# An antibody Fv against the flagellar assembly factor FliW

The surface covered by this antibody Fv lay on Clostridium FliW, a flagellar assembly factor. It comprised a short acidic helix, the largely hydrophobic strand that follows it, and neighbouring loops and helical turns.

Target sequence: MKVTFKKGLPGLDEYKDYEIQEIEGGEEFKLLQCNEKKELGLVIISPFQVEKEYEIKITDEIIKNLSITSPEDVLVYSTVTLNSDPKKITANLRAPILINVHTGLAEQLITENEKYKIKHPIFKG

Starting Fv: VH: QVQLVQSGAEVKKPGASVKVSCKAFGYDFTKNAIHWVRQAPGQGLEWVGWILPLNGQINYAQKFQGRVTMTRDTSISTAYMELSRLRSDDTAVYYCARRDPTDIGLRIWGQGTMVTVSS VL: DIQMTQSPSSVSASVGDRVTIACRASESIRKFLNWYQQRPGKAPQLLIYAASNLASGVPSRFSGSGSGTDFTLTINSLQPEDFATYYCQQSLLFTRTFGGGTKLEIK

Predicted starting complex, target first:
């Protein structure tokens, strides 16, 4: 699936064109691969897999920027920080990536909901 | 032709679980969310949740959090809704539905699956 | 979740009448409001999307209006097939909420 960040990702503003790819060993994890730099890829997961009650509000700005016609068209991912210890693998629930599934337009949003953390554990126990 | 075909009626006892299937035909299953809506006899429509098959992204109504699980199998274009710890007030017709790409409302509906919970 | 309140809960009317059904949201949903018609024993059918747009195949006697929190479905010159239950639904959030329904009965 092709994905375009018109503003780039924070800290990676120069790179706009990505592709979501499957990765081996985890159906829930995907790779957000930069098309412009082979070495640049972000591991991503649906935040709804980590927090069943995860909630974000689609703002007027996001609707306009991503050409959204309905919330169900919005694919949501969180970036993952990997660790060799599974208990230390985290997802950034504070800054979801929003993607219009039909256009591929994407933007990273900083949520105002303080209960969501940048380093939320994926595996508990 | 675009359509949604659901599994047959179920009779369950309180405390059991039920899993209803919804098979999709004639469109890109992965990029179009499947909604689940139920209706108890003589009552109104109640939204249960939706799943986006592409990545399994789910959204549940607060009332069903902890009891509902929505899944899919993209290889057979089928969505599933499982409701656990059934109560008599879960007796209802369960519909799957999706929007047409041109409309933002739920245009395409399955035929419904009657789930009866009785002791 | 956003609560949706429909009024009236039922209405009796005759063929040829004009009927208005109201729907109120607990907070602004802008124009993200849909209307559905459901005949007894049948799955619901989409009538109106985005507050005022007729779904494909819906007769022009149906119309929708409103924005923010207050919305109206109007049926001009009722036909025998219009006696059904009508539901509004918000579609602003990732979650959805139906109104309680308005049953339209023949007088």

Binder residues are marked HC (heavy chain) or LC (light chain), and residues without a chain label belong to FliW. Numbering is sequential along each chain and follows no antibody scheme.

In the starting model, HC His35, HC Arg99 and LC Arg96 converged on Glu72 in the acidic helix. CDR-H2 lay along the strand around Leu75, and LC Phe94 sat in a hydrophobic patch that included Ile56, Ile58 and Val76. All structures and outcomes described here were computed, and none was measured in an experiment.

## Design 1: LC L92F/R96Y

The paired CDR-L3 swaps LC L92F/R96Y greatly reduced predicted binding. LC Leu92 had only grazed Pro71, whereas LC Arg96 had formed a hydrogen bond to Ser70 and a salt bridge with Glu72. The variant could not be placed reliably on FliW, so its contacts were unknown. Loss of the charge pair was a plausible cause, but the bulkier phenylalanine could also have contributed. The starting Fv remained the running best.

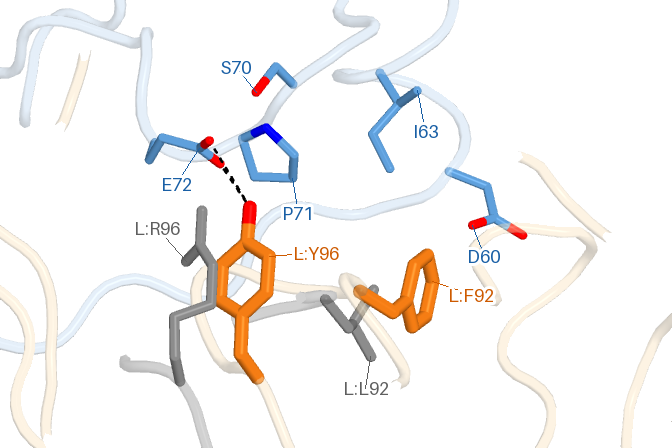
LC L92F/R96Y near Ser70, Pro71 and Glu72, with old side chains in gray, new ones in orange and target residues in blue. Here and below, any dashes link polar atoms that lie close in one sampled model; the text goes by what most predictions agree on, which may be fewer bonds.

## Design 2: HC L52N/I104Y

With HC L52N/I104Y, the Fv was a far poorer predicted binder. HC Leu52 in CDR-H2 had rested against Leu75, and HC Ile104 in CDR-H3 against Thr69 and Ser70. No trustworthy model of the new complex emerged. A polar amide may have suited Leu75 badly, or the tyrosine may have crowded the target loop. Neither swap was kept.

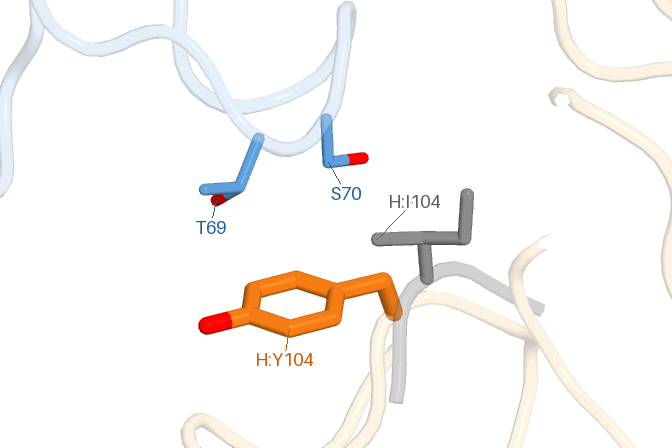
HC I104Y beside Thr69 and Ser70.

## Design 3: HC N32Y/LC L93G

Combining HC N32Y with LC L93G made predicted binding much stronger. In CDR-H1, HC Asn32 had scarcely reached His102, but the tyrosine packed against it. In CDR-L3, LC Leu93 had brushed Lys57 and Pro71, and glycine retained only a faint contact with Pro71. Elsewhere, HC Lys31 gained a hydrogen bond to the Val101 backbone, and HC Arg99 gained packing against Thr69.

An aromatic ring is a good partner for histidine, and glycine may have let its loop relax, although the two effects could not be separated. This design became the running best.

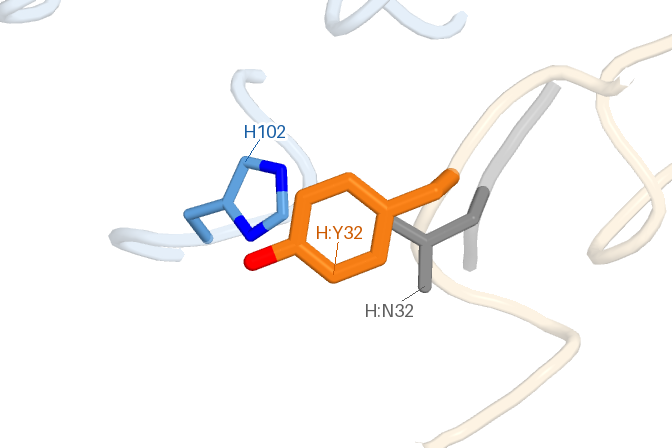
HC N32Y beside His102.

## Design 4: HC R99Q

The modelled interface deteriorated sharply with HC R99Q in CDR-H3. The arginine had lain against Thr69, Ser70 and Glu72 while forming salt bridges with Glu72 and Asp73. The variant had no dependable bound arrangement, probably because the shorter, neutral glutamine could not complement these adjacent carboxylates. Arginine was retained.

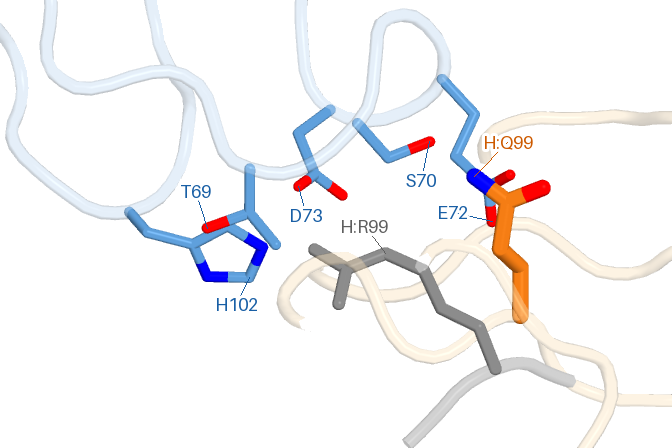
HC R99Q, laid onto the earlier design's pose, near Thr69, Ser70, Glu72 and Asp73.

## Design 5: HC L54Y

Predicted binding was improved by HC L54Y in CDR-H2. The tyrosine touched the same residues as the leucine had, namely Met1, Leu75 and Val101, and neighbouring HC Asn55 gained a hydrogen bond to Tyr77. The broader ring may have covered this hydrophobic patch more fully and helped position the loop. The swap was carried into the running best.

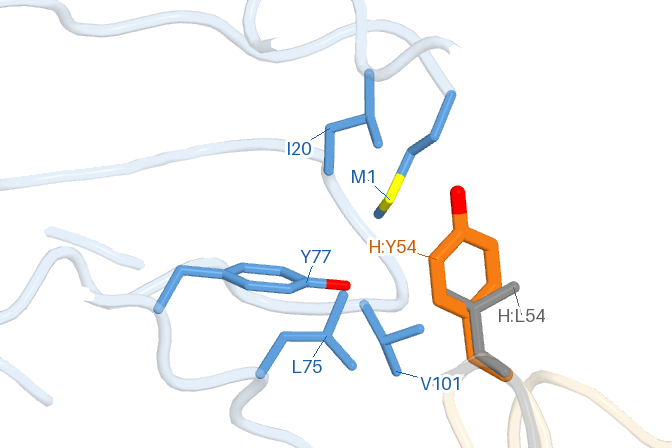
HC L54Y among Met1, Ile20, Leu75, Tyr77 and Val101.

## Design 6: LC R96Y

On its own, LC R96Y weakened predicted binding. The salt bridge with Glu72 gave way to a hydrogen bond from the tyrosine, and new packing of HC Gln57 against Val76 did not compensate. Glu72 therefore appeared to prefer a charged partner here. The swap probably contributed to the loss in Design 1 as well, though the backgrounds differed. It was not kept.

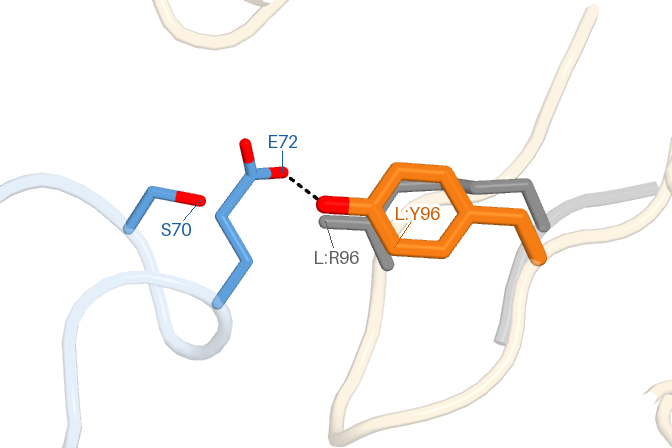
LC R96Y beside Ser70 and Glu72.

## Design 7: LC G93S

LC G93S left predicted binding essentially unchanged. Glycine had only skimmed Pro71, and serine made no persistent contact with FliW. Adjacent LC Phe94 gained packing against Phe48 and Val76, without a net benefit. The flexibility peculiar to glycine thus seemed dispensable, but the running best stayed as it was.

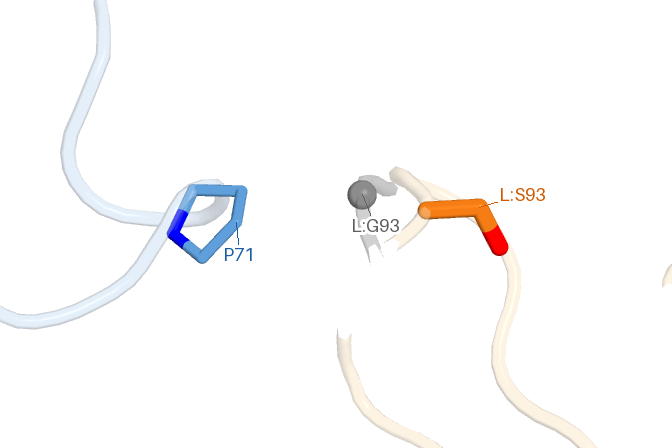
LC G93S near Pro71.

## Design 8: HC T30D

After HC T30D in CDR-H1, the Fv was neither a better nor a poorer predicted binder. The threonine had made marginal contact with Val101, and the aspartate found no stable partner. HC Lys31 lost its hydrogen bond to the Val101 backbone, which suggested that this bond alone mattered little. Threonine was retained.

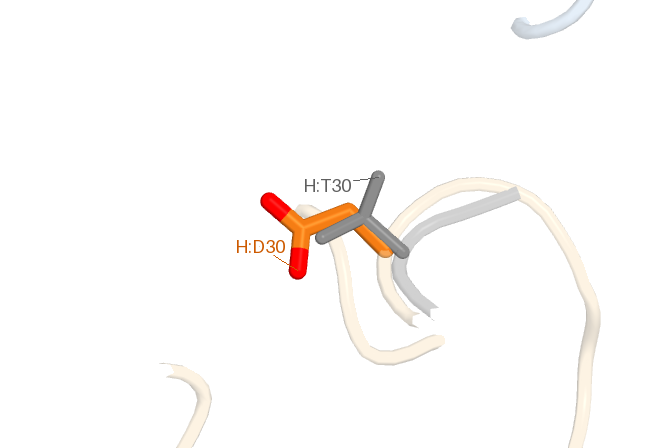
HC T30D, with no target residue close enough to be drawn.

## Design 9: HC R99Q

HC R99Q, now made in the background containing HC Tyr54, greatly reduced predicted binding. This time the contacts could be read. Glutamine formed a hydrogen bond to Ser70 but lacked the arginine's packing and its salt bridge with Asp73.

The effects spread to other loops. HC Ala33 and HC Leu52 gained contacts with Asp73, and HC Gln57 with Leu75, while HC Tyr54 lost its packing against Val101 and the hydrogen bonds from HC Lys31 to Val101 and HC Asn55 to Tyr77 disappeared. The heavy chain seemed to have shifted without its charged anchor, and the swap was discarded.

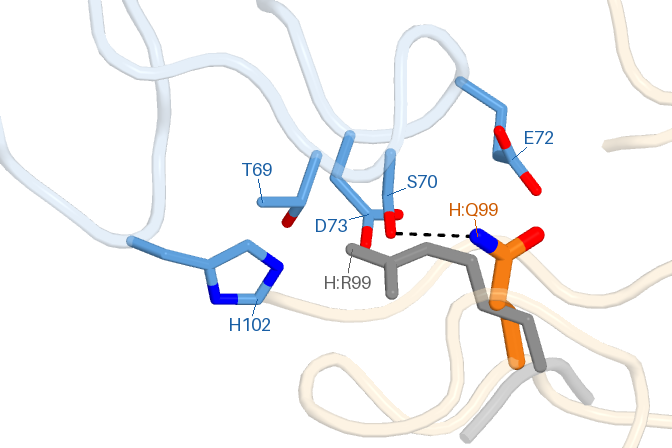
HC R99Q near Thr69, Ser70, Glu72, Asp73 and His102.

## Design 10: HC R99G

Removing the side chain with HC R99G gave a poorer predicted binder. Glycine had no lasting contact with FliW, and the surrounding contacts changed much as they had with glutamine, except that the hydrogen bond from HC Asn55 to Tyr77 survived. That may partly explain why the penalty was smaller. Both neutral replacements pointed to a need for arginine's charge and reach, and the running best kept it.

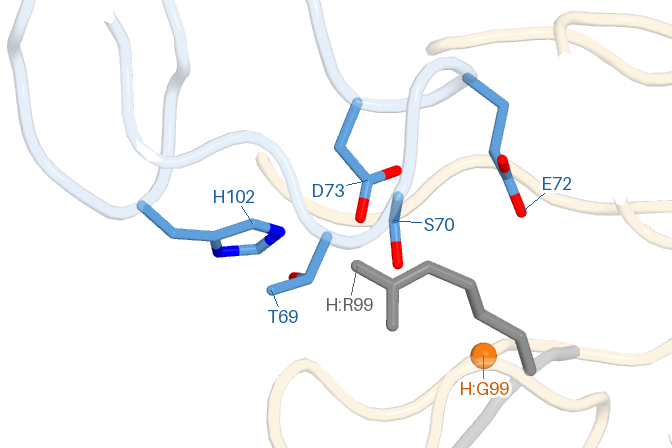
HC R99G near Thr69, Ser70, Glu72 and Asp73.

## Design 11: HC W50S

The modelled interface improved with HC W50S in CDR-H2. Tryptophan had pressed against Glu72, whereas serine did not consistently touch the target. In the light chain, LC Phe94 exchanged Pro71 for Glu72 and Val74, and LC Phe32 picked up Pro71.

One interpretation is that the bulky indole was a poor neighbour for the carboxylate, and that removing it let the light chain settle around the helix. A residue in contact with the target is not necessarily helping. This design became the running best.

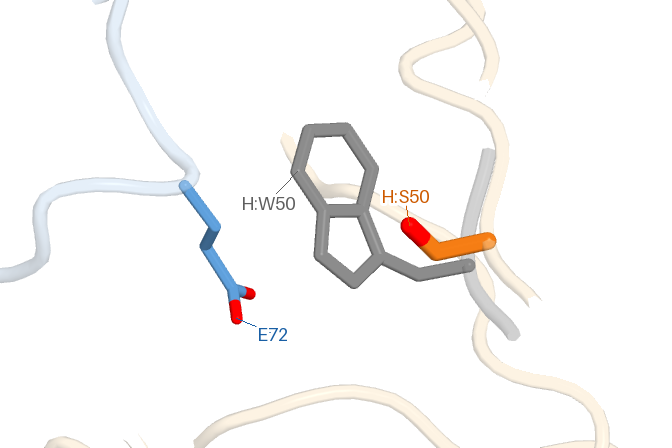
HC W50S beside Glu72.

## Design 12: LC G93W

Predicted binding was about the same after LC G93W. Where glycine had lightly touched Pro71 and Glu72, tryptophan packed against Lys57, Ile58 and Pro71. The contacts did not explain why this added packing brought no gain. Together with the serine variant, the result suggested a position tolerant of very different sizes. Glycine stayed.

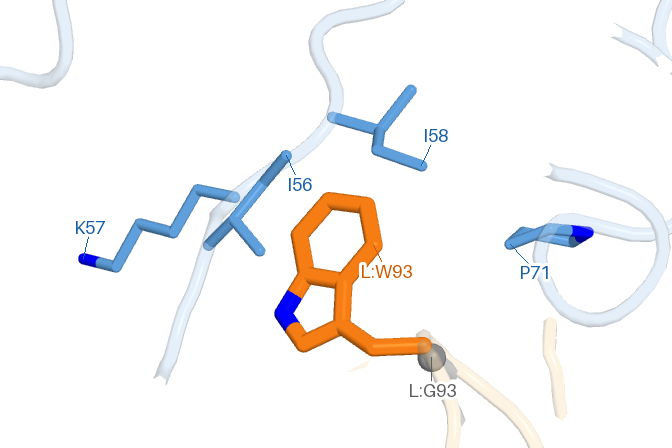
LC G93W near Ile56, Lys57, Ile58 and Pro71.

## Design 13: HC Y32L/R99Y

The double swap HC Y32L/R99Y made predicted binding far weaker. It removed both the ring that lay against His102 and the arginine that bridged Glu72 and Asp73, and the resulting complex was too uncertain to interpret. Given the earlier swaps of HC Arg99, losing that residue was probably a major cause, while the cost of HC Y32L remained unresolved. Neither was carried forward.

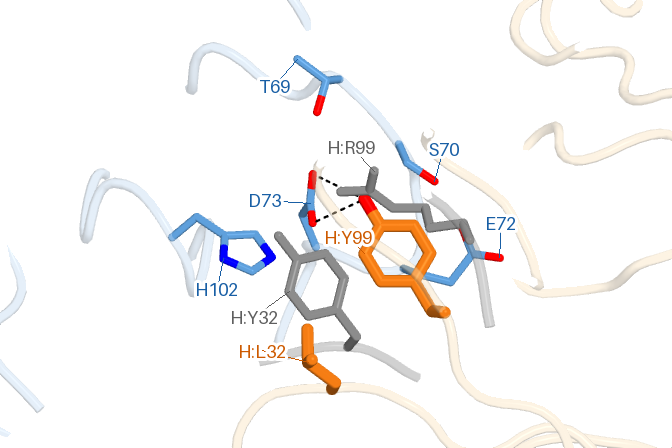
HC Y32L/R99Y near Thr69, Ser70, Glu72, Asp73 and His102.

## Design 14: HC Y54R

HC Y54R reduced predicted binding. Arginine still reached Met1, Leu75 and Val101, and HC Gln57 gained contact with Leu75, but HC Lys31 lost its hold on Val101 and HC Ala33 no longer packed against Glu72. Leucine, tyrosine and arginine all touched the same patch, so chemistry probably distinguished them: a charged guanidinium group is costly to bury against hydrophobic residues. Tyrosine was retained.

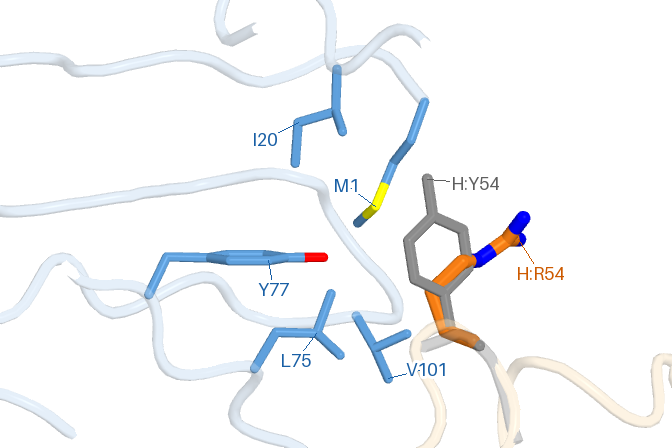
HC Y54R among Met1, Ile20, Leu75, Tyr77 and Val101.

## The overall best: HC N32Y/W50S/L54Y with LC L93G

Design 11 was the best of the series. It was a far better predicted binder than the starting Fv, and its interface was modelled with confidence.

Final Fv: VH: QVQLVQSGAEVKKPGASVKVSCKAFGYDFTKYAIHWVRQAPGQGLEWVGSILPYNGQINYAQKFQGRVTMTRDTSISTAYMELSRLRSDDTAVYYCARRDPTDIGLRIWGQGTMVTVSS VL: DIQMTQSPSSVSASVGDRVTIACRASESIRKFLNWYQQRPGKAPQLLIYAASNLASGVPSRFSGSGSGTDFTLTINSLQPEDFATYYCQQSLGFTRTFGGGTKLEIK

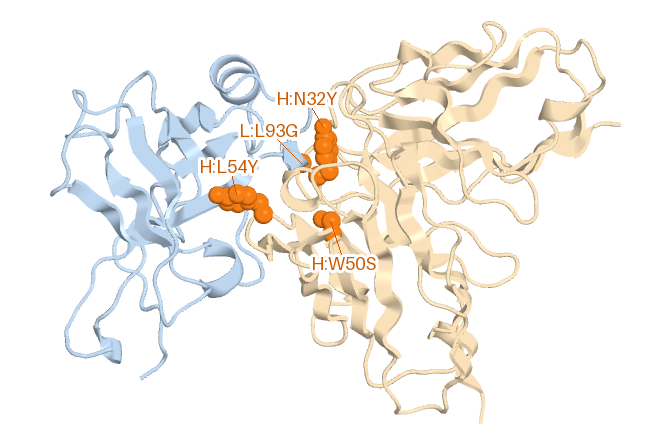
The whole final complex, with FliW in pale blue, the Fv in pale orange and the side chains changed by HC N32Y/W50S/L54Y and LC L93G as orange spheres.

## What FliW wants from a binder

Above all, the predictions favored positive charge at the acidic helix, with HC Arg99 pairing with Glu72 and Asp73, and LC Arg96 with Glu72. Nearby, at HC position 50, a small serine was preferred to tryptophan. They also favored a neutral aromatic ring at HC position 54, over Met1, Leu75 and Val101. Tyrosine at HC position 32, against His102, was probably useful too, although it was never changed alone.

The rest of the modelled interface included hydrophobic packing by HC Leu52, HC Ile104 and LC Phe94, hydrogen bonds from HC His35 to Glu72 and from HC Gln57 to the strand backbone, and a salt bridge from LC Arg30 to Asp60. None of these was tested individually. HC position 30 and LC position 93 tolerated the single swaps tried but gained nothing from them.

The predictions argued against neutralizing either central arginine, placing arginine on the hydrophobic patch, crowding Glu72 with tryptophan, or combining a polar residue at HC position 52 with a bulky one at HC position 104.